Side-chain swaps in a nanobody against a Bacteroidales helix-turn-helix domain-containing protein

Target, a helix-turn-helix domain-containing protein from Bacteroidales: MRKELKVKKSPGDSYTETLLLLMQDMGIDEICRLRGLKPVTVYSHISQLIRERKYNDWSRFISVYEIEAVAKVTAAGGNMENPELKPIFEALGEKINYGKIRLALAVLSLNR

Starting nanobody (VHH), numbered sequentially along the chain: EVQLVESGGGVVQPGRSLRLSCAASGFTFSDYTDHWVRQAPGKGLEWIGNINDGGSTNYNPSLKSLVTISRDDSTNTLYLQMNSLRAEDTAIYYCARLERRRGGSSRASYAIYWGKGTLVTVSS

Predicted starting complex, target first:
């Protein structure tokens, strides 16, 4: 990290920094701007925080309808990582971006 | 130069109260929010709450009835009051300050500073 006088990743990691910003009610665009991150990275952080049950206000970023749509196209298949996202994206008519697909998968994982 | 130092940890009996302190020094910006987080043995970080530079607080709903966050601006010290302590409150407690840098830069500028933590053990 080339930022001045910043204590990095103590005690948490990059996910924890995103969590603190989420707890200040910041949105994805502001988090991206403040942390110098791409939207896909911030969606990945939120998805991980949801899987770990450290953040549960996912409805700010994805609707129940979008989650149900992802659920329908994944019902017969496994829940694989990056290679599996493209088929899901295409099956949804490319109307739900990859970040939201990751988020939906994280929310769906909580029902197990 | 900039520091956050927690204190007040130790061994305490269940049912008792404890106040933790976080002394801040070397900070020059006035746009910030202070957070308390904790980490129980074998678990991930749990956010407790925050207090902004205007004194407004937010709390983790599961902890709201047990904790109070305050700050003394004259000593630049953040406090966490914990009541009715239970064994499950055993954890390392950290303070963190998120500073938003003003200056009109074309890029966002902020910093997150962490203390080293203070251990609280709730035990008979």
């Amino acid at each position: 990290m080339r930022k001045e006088l910043k204590v990095k990743k103590s005690p948490g990691d990059s996910y924890t920094e995103t969590l603190l910003l989420l707890m200040q009610d910041m949105g994805i665009d502001e988090i991206c701007r403040l942390r110098g991150l791409k939207p896909v990275t911030v969606y990945s952080h939120i998805s991980q925080l949801i899987r770990e049950r450290k953040y549960n206000d996912w409805s700010r970023f994805i609707s129940v309808y979008e989650i149900e749509a992802v659920a329908k196209v994944t019902a017969a298949g496994g829940n694989m990582e990056n290679p599996e996202l493209k088929p899901i994206f295409e099956a949804l008519g490319e109307k739900i971006n990859y970040g939201k697909i990751r988020l939906a998968l994280a929310v769906l994982s909580l029902n197990r | 130069e900039v520091q956050l130092v927690e204190s007040g940890g130790g061994v305490v009996q269940p049912g008792r109260s404890l106040r933790l302190s976080c002394a801040a020094s070397g900070f020059t910006f006035s746009d910030y929010t202070d957070h308390w987080v904790r980490q129980a043995p074998g678990k991930g970080l749990e956010w407790i709450g925050n207090i902004n530079d205007g004194g407004s607080t937010n709390y983790n709903p599961s902890l709201k009835s047990l904790v109070t966050i305050s700050r003394d601006d004259s000593t630049n010290t953040l406090y966490l009051q914990m009541n009715s302590l239970r064994a499950e409150d055993t954890a390392i407690y950290y303070c963190a300050r998120l500073e938003r840098r003003r200056g009109g830069s074309s890029r966002a500028s902020y910093a997150i500073y962490w203390g080293k933590g203070t251990l609280v053990t709730v035990s008979s």

All structures and binding effects described here were computed, not measured.

1. Ile112Trp put a much larger side chain into the binder's CDR3, where the isoleucine had grazed target Val7, Glu17 and Leu20. The swap was predicted to diminish binding, so the starting sequence remained the working design. The variant could not be placed on the target with confidence. An indole ring may have been too bulky here, but there were no reliable contacts to check that against.

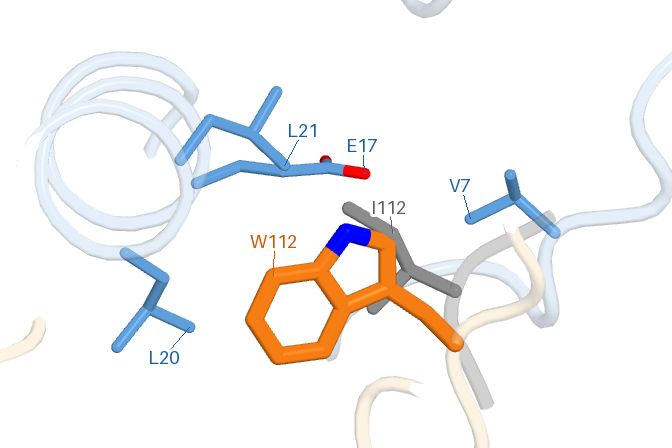
Ile112Trp, with the old side chain in gray, the new one in orange, and target Val7, Glu17, Leu20 and Leu21 in blue. Dashes in these pictures mark polar contacts in a single prediction; some don't hold up in repeat predictions, and the text doesn't count them.

2. Thr33Val exchanged a hydroxyl for a methyl group on a CDR1 residue that rested against target Gln24. Predicted binding was about the same, and the threonine stayed. Valine also rested against Gln24, although the binder's pose shifted. The two side chains have similar shapes, which suggested that this contact did not need the hydroxyl.

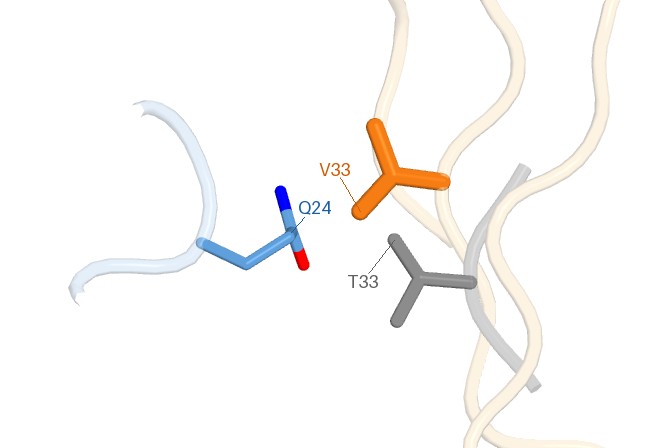
Thr33Val beside target Gln24.

3. In CDR2, Asn50Ser shortened a residue that made only glancing contact with target Met23. This left predicted binding essentially unchanged and was not kept. Serine had no lasting contact with the target, so the asparagine's light touch had probably contributed little in this design.

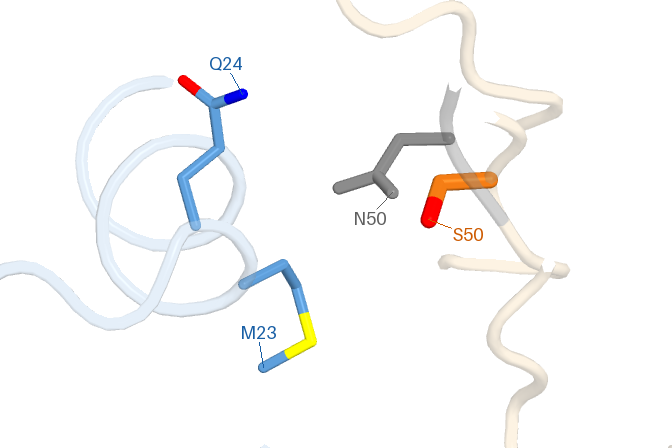
Asn50Ser with target Met23 and Gln24.

4. Ala108Ile added hydrophobic bulk at a CDR3 position with no consistent target contact. The variant was predicted to bind about as well as the working design, which kept its alanine. The pose moved, and the isoleucine just reached target Leu34, presumably burying too little surface to matter.

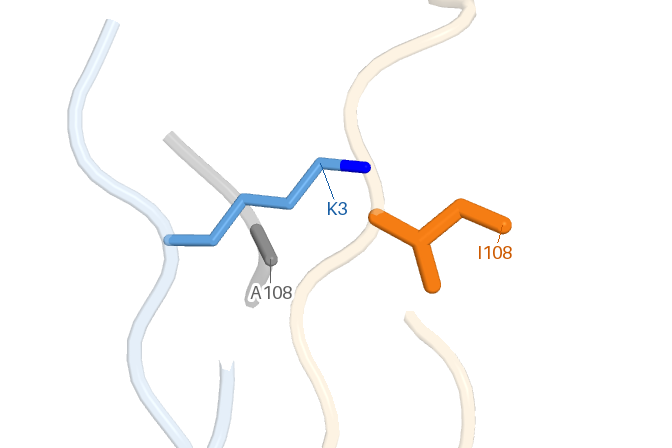
Ala108Ile near target Lys3, with the old binder overlaid on the new pose.

5. Asn58Lys placed a long, positively charged side chain in CDR2, where the asparagine had no regular partner on the target. It was predicted to boost binding, and this variant became the working design. Lys58 formed a salt bridge with target Asp25 and a hydrogen bond to the backbone of target Met23. The likely explanation was reach combined with charge: lysine could carry its amino group to the spot where a target helix gives way to a loop bearing an acidic residue.

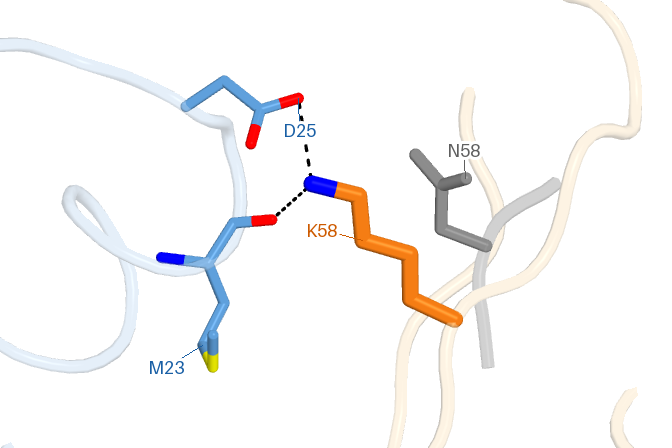
Asn58Lys with target Met23 and Asp25.

6. Gly104Ser gave a small side chain to a CDR3 residue that did not engage the target. No appreciable change in binding was predicted, and glycine was retained. Serine did not engage the target either. Elsewhere, binder Arg100 gained a salt bridge with target Glu30, with no evident net benefit.

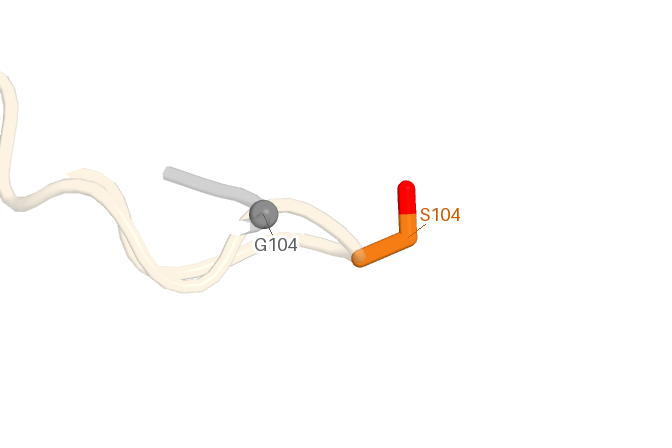
Gly104Ser, with the old binder overlaid on the new pose and no target residue near enough to draw.

7. Tyr110Phe removed the hydroxyl from a CDR3 ring that lay against target Leu34. Predicted binding held level, so the swap was set aside. Phenylalanine contacted target Leu21 and Met26 as well as Leu34. A nonpolar ring is a reasonable match for that hydrophobic patch, but touching more of it brought no clear advantage.

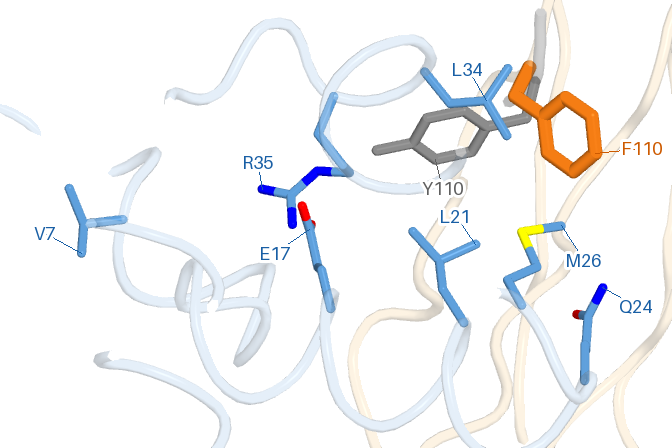
Tyr110Phe among target residues including Leu21, Met26, Leu34 and Arg35.

8. Ser109Leu enlarged the neighbouring CDR3 residue, which brushed target Leu34. The swap was predicted to have little effect on binding and was not adopted. Despite its size, leucine still only brushed Leu34, suggesting that this position was poorly placed to pack on the target. The salt bridge between binder Arg100 and target Glu30 appeared again.

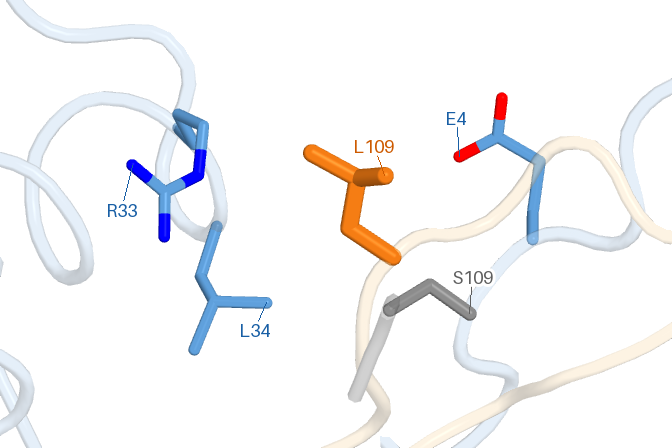
Ser109Leu with target Glu4, Arg33 and Leu34.

9. Ser109Gly removed the side chain from the same serine at the edge of target Leu34. Predicted binding was again much the same, and serine stayed. Glycine preserved the faint contact. With larger and smaller residues both tolerated, the side chain at position 109 seemed to count for little.

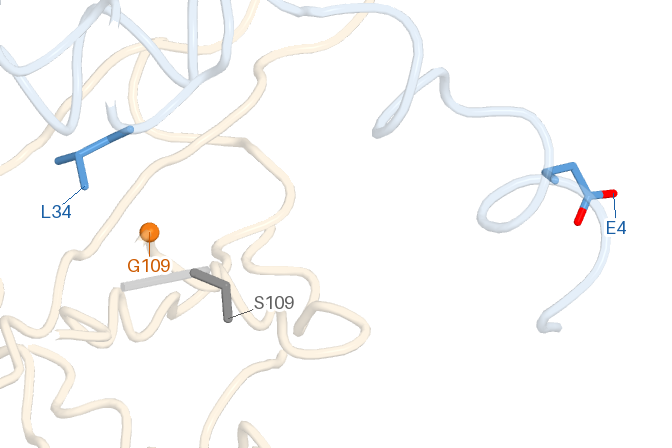
Ser109Gly with target Glu4 and Leu34.

10. Lys58Ser put a short, neutral residue in place of the CDR2 lysine that paired with target Asp25 and hydrogen-bonded to the Met23 backbone. This was predicted to diminish binding, and the working design kept Lys58. Serine, like the original asparagine, made no stable target contact. Polarity alone therefore appeared insufficient without lysine's length and charge.

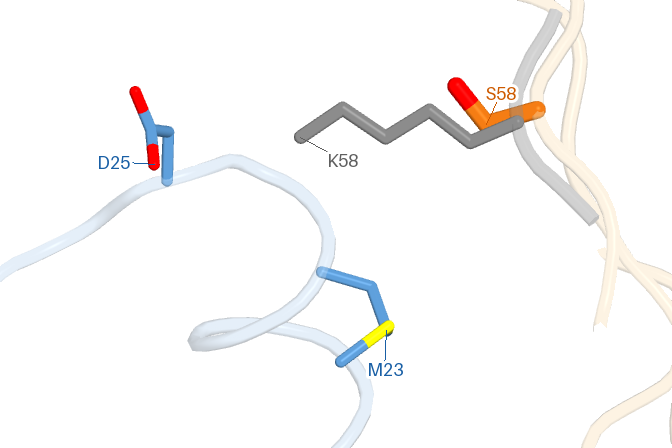
Lys58Ser with target Met23 and Asp25.

11. Arg107Asp + Ala108Met changed adjacent CDR3 residues. The arginine had sat near the similarly charged target Arg33, while the alanine had no consistent contact. Together the swaps were predicted to leave binding about where it was, and neither was carried forward. Neither new residue settled against the target, although binder Arg100 again paired with target Glu30. Any repulsion from Arg33 may have been mild, but the charge reversal was not tested alone.

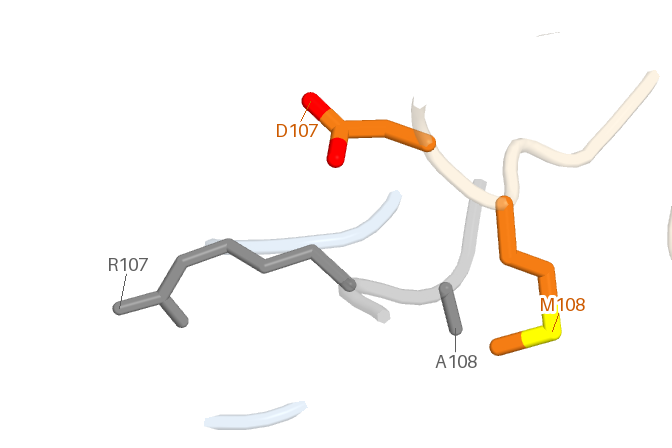
Arg107Asp + Ala108Met, with the old binder overlaid on the new pose and no target residue within drawing range.

12. Arg100Gln took the charge off a CDR3 residue that, in the working design, only skimmed target Gln24 and Met26. The prediction showed no real change in binding, so arginine remained. Glutamine had no persistent target contact, while binder Ile112 came to rest on target Leu20. Either the arginine's contacts were worth little or the new packing made up for them.

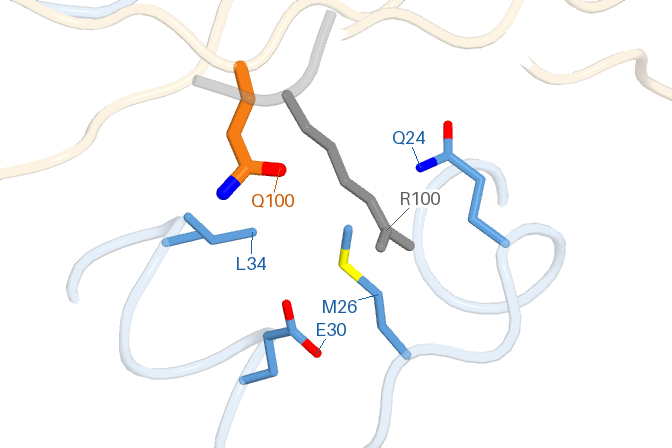
Arg100Gln with target Gln24, Met26, Glu30 and Leu34.

13. His35Phe replaced a CDR1 histidine that sat against target Leu20 and Gln24 and hydrogen-bonded to the latter. The swap was predicted to diminish binding and was dropped. Phenylalanine still packed against both residues, but the hydrogen bond was gone. That loss was the likely cause, since a phenyl ring has no nitrogen to offer the glutamine's amide, though its slightly greater size may also have mattered.

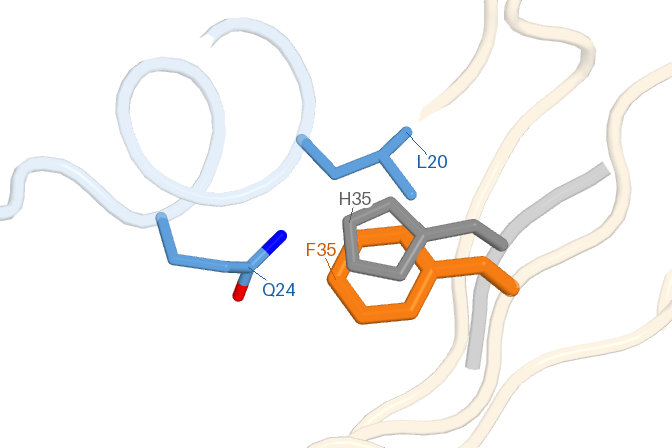
His35Phe with target Leu20 and Gln24.

14. Tyr110Pro substituted a small, rigid residue for the CDR3 tyrosine lying on target Leu34. Modelled binding scarcely moved, and the working design was unchanged. Proline kept the Leu34 contact, and the bridge from binder Arg100 to target Glu30 showed up once more. Position 110 apparently could do its job with a nonpolar surface that was not aromatic.

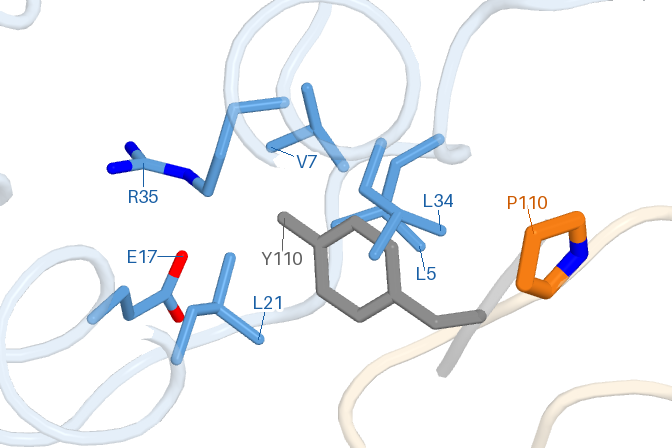
Tyr110Pro among target residues including Leu21, Leu34 and Arg35.

15. Arg100Gly stripped away the CDR3 side chain that lightly touched target Gln24 and Met26. It was predicted to be roughly neutral for binding and was not kept. Glycine made no sustained contact with the target. Taken with the glutamine variant, this suggested that Arg100 contributed little to the working design.

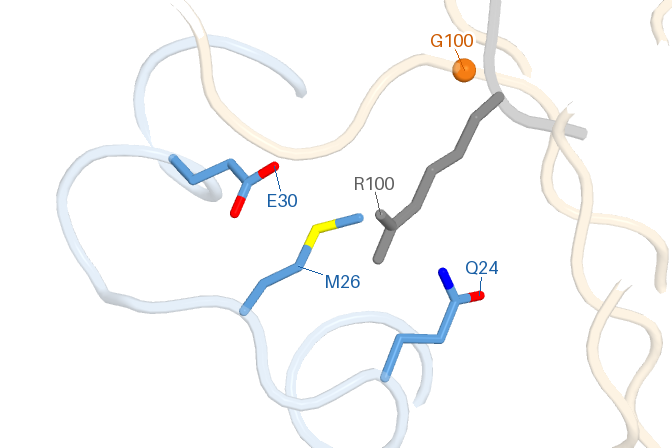
Arg100Gly with target Gln24, Met26 and Glu30.

16. Tyr110Pro + Tyr113Pro put two prolines into CDR3, where Tyr110 had leaned on target Leu34 and Tyr113 on target Lys8. The pair was predicted to diminish binding sharply and was discarded. No reliable pose emerged, so new contacts could not be assigned. Because Tyr110Pro alone had been tolerated, suspicion fell on Tyr113Pro or the combination. Proline restricts the backbone and lacks an amide hydrogen, so it may have distorted the base of the loop beside binder Trp114, in addition to removing the ring that met Lys8.

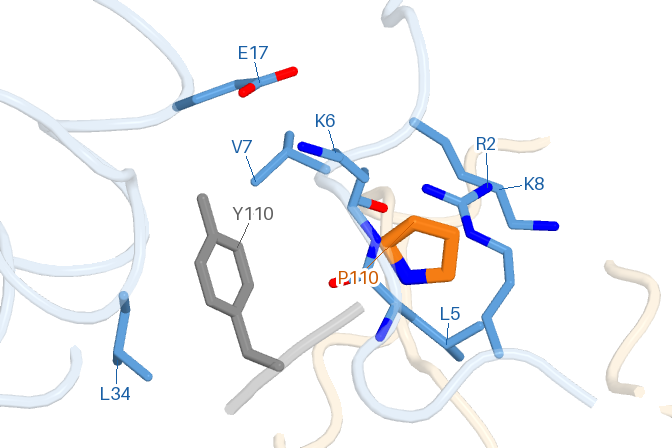
The Tyr110Pro swap of this variant, laid onto the earlier design's pose, with target residues including Val7, Lys8, Glu17 and Leu34.

17. Leu98Ile moved the branch point of a CDR3 side chain that packed against target Leu21 and Gln24. This was predicted to boost binding, and Ile98 joined Lys58 in the working design. Isoleucine packed against target Leu20 and Leu21, and binder Arg100 formed its bridge to target Glu30. That bridge had also appeared in neutral variants, so the more plausible reason was that a residue branched close to the backbone fitted the helix's adjacent leucines better.

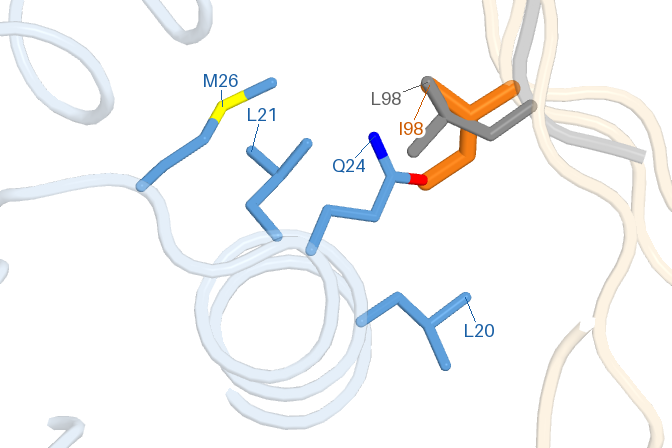
Leu98Ile with target Leu20, Leu21, Gln24 and Met26.

18. Ile98Val + Tyr110Ile made two CDR3 residues smaller. Ile98 had contacted target Leu20 and Leu21, while Tyr110 now lay against target Leu34 and Arg35, with a hydrogen bond to Arg35. The combination was predicted to boost binding, and both swaps were kept. Val98 contacted Leu20, Leu21 and Gln24, while Ile110 held on to Leu34 but gave up Arg35. Binder Trp114, in the framework, gained packing and a hydrogen bond with target Glu17. The smaller side chains may have let the binder settle more closely on the helix, but neither swap was isolated, so the credit belonged to the pair.

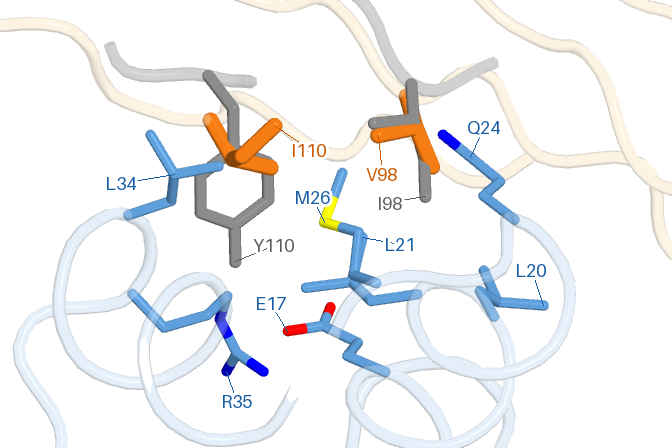
Ile98Val + Tyr110Ile with target residues including Glu17, Leu20, Leu21, Gln24, Leu34 and Arg35.

The best design overall was variant 18, which differed from the start by Asn58Lys + Leu98Val + Tyr110Ile. It was predicted to bind far better than the starting nanobody, and its interface was modelled with confidence.

Final sequence: EVQLVESGGGVVQPGRSLRLSCAASGFTFSDYTDHWVRQAPGKGLEWIGNINDGGSTKYNPSLKSLVTISRDDSTNTLYLQMNSLRAEDTAIYYCARVERRRGGSSRASIAIYWGKGTLVTVSS

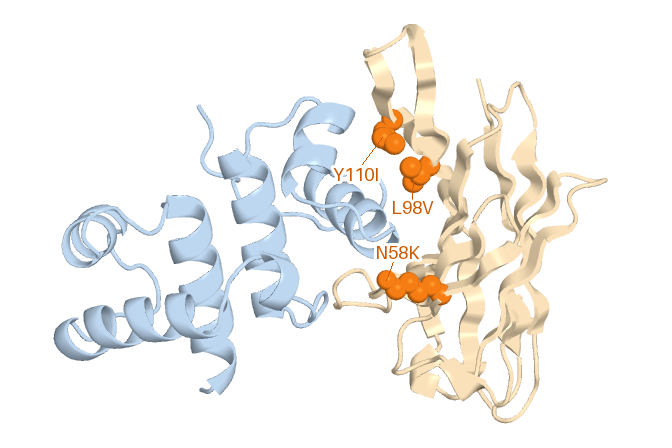
The whole final complex, with the target in pale blue, the binder in pale orange, and side chains that differ from the start as orange spheres.

The predictions favored a binder that covered the target helix from Thr16 to Gln24, using its framework as well as its CDRs. In the final model, binder Trp114 lay across target Pro11, Gly12, Thr16, Glu17 and Leu20. Binder Leu45 and Tyr94 also met Pro11, and binder Trp47 met target Met23. These large hydrophobic framework residues were never swapped, so their importance was inferred from contacts alone.

Among the binder positions that were varied, the predictions favored a long, positive side chain at 58 for target Asp25 and the Met23 backbone, and a hydrogen-bonding histidine at 35 for target Gln24. At 98 they favored a beta-branched hydrophobic residue against target Leu20 and Leu21. Position 110 accepted several shapes that could pack on target Leu34, with isoleucine doing best when paired with Val98. Swaps at binder positions 33, 50, 100, 104 and 107 to 109 made little predicted difference. The changes to avoid, by these predictions, were a short neutral residue at 58, phenylalanine at 35, tryptophan at 112, and prolines at 110 and 113 together.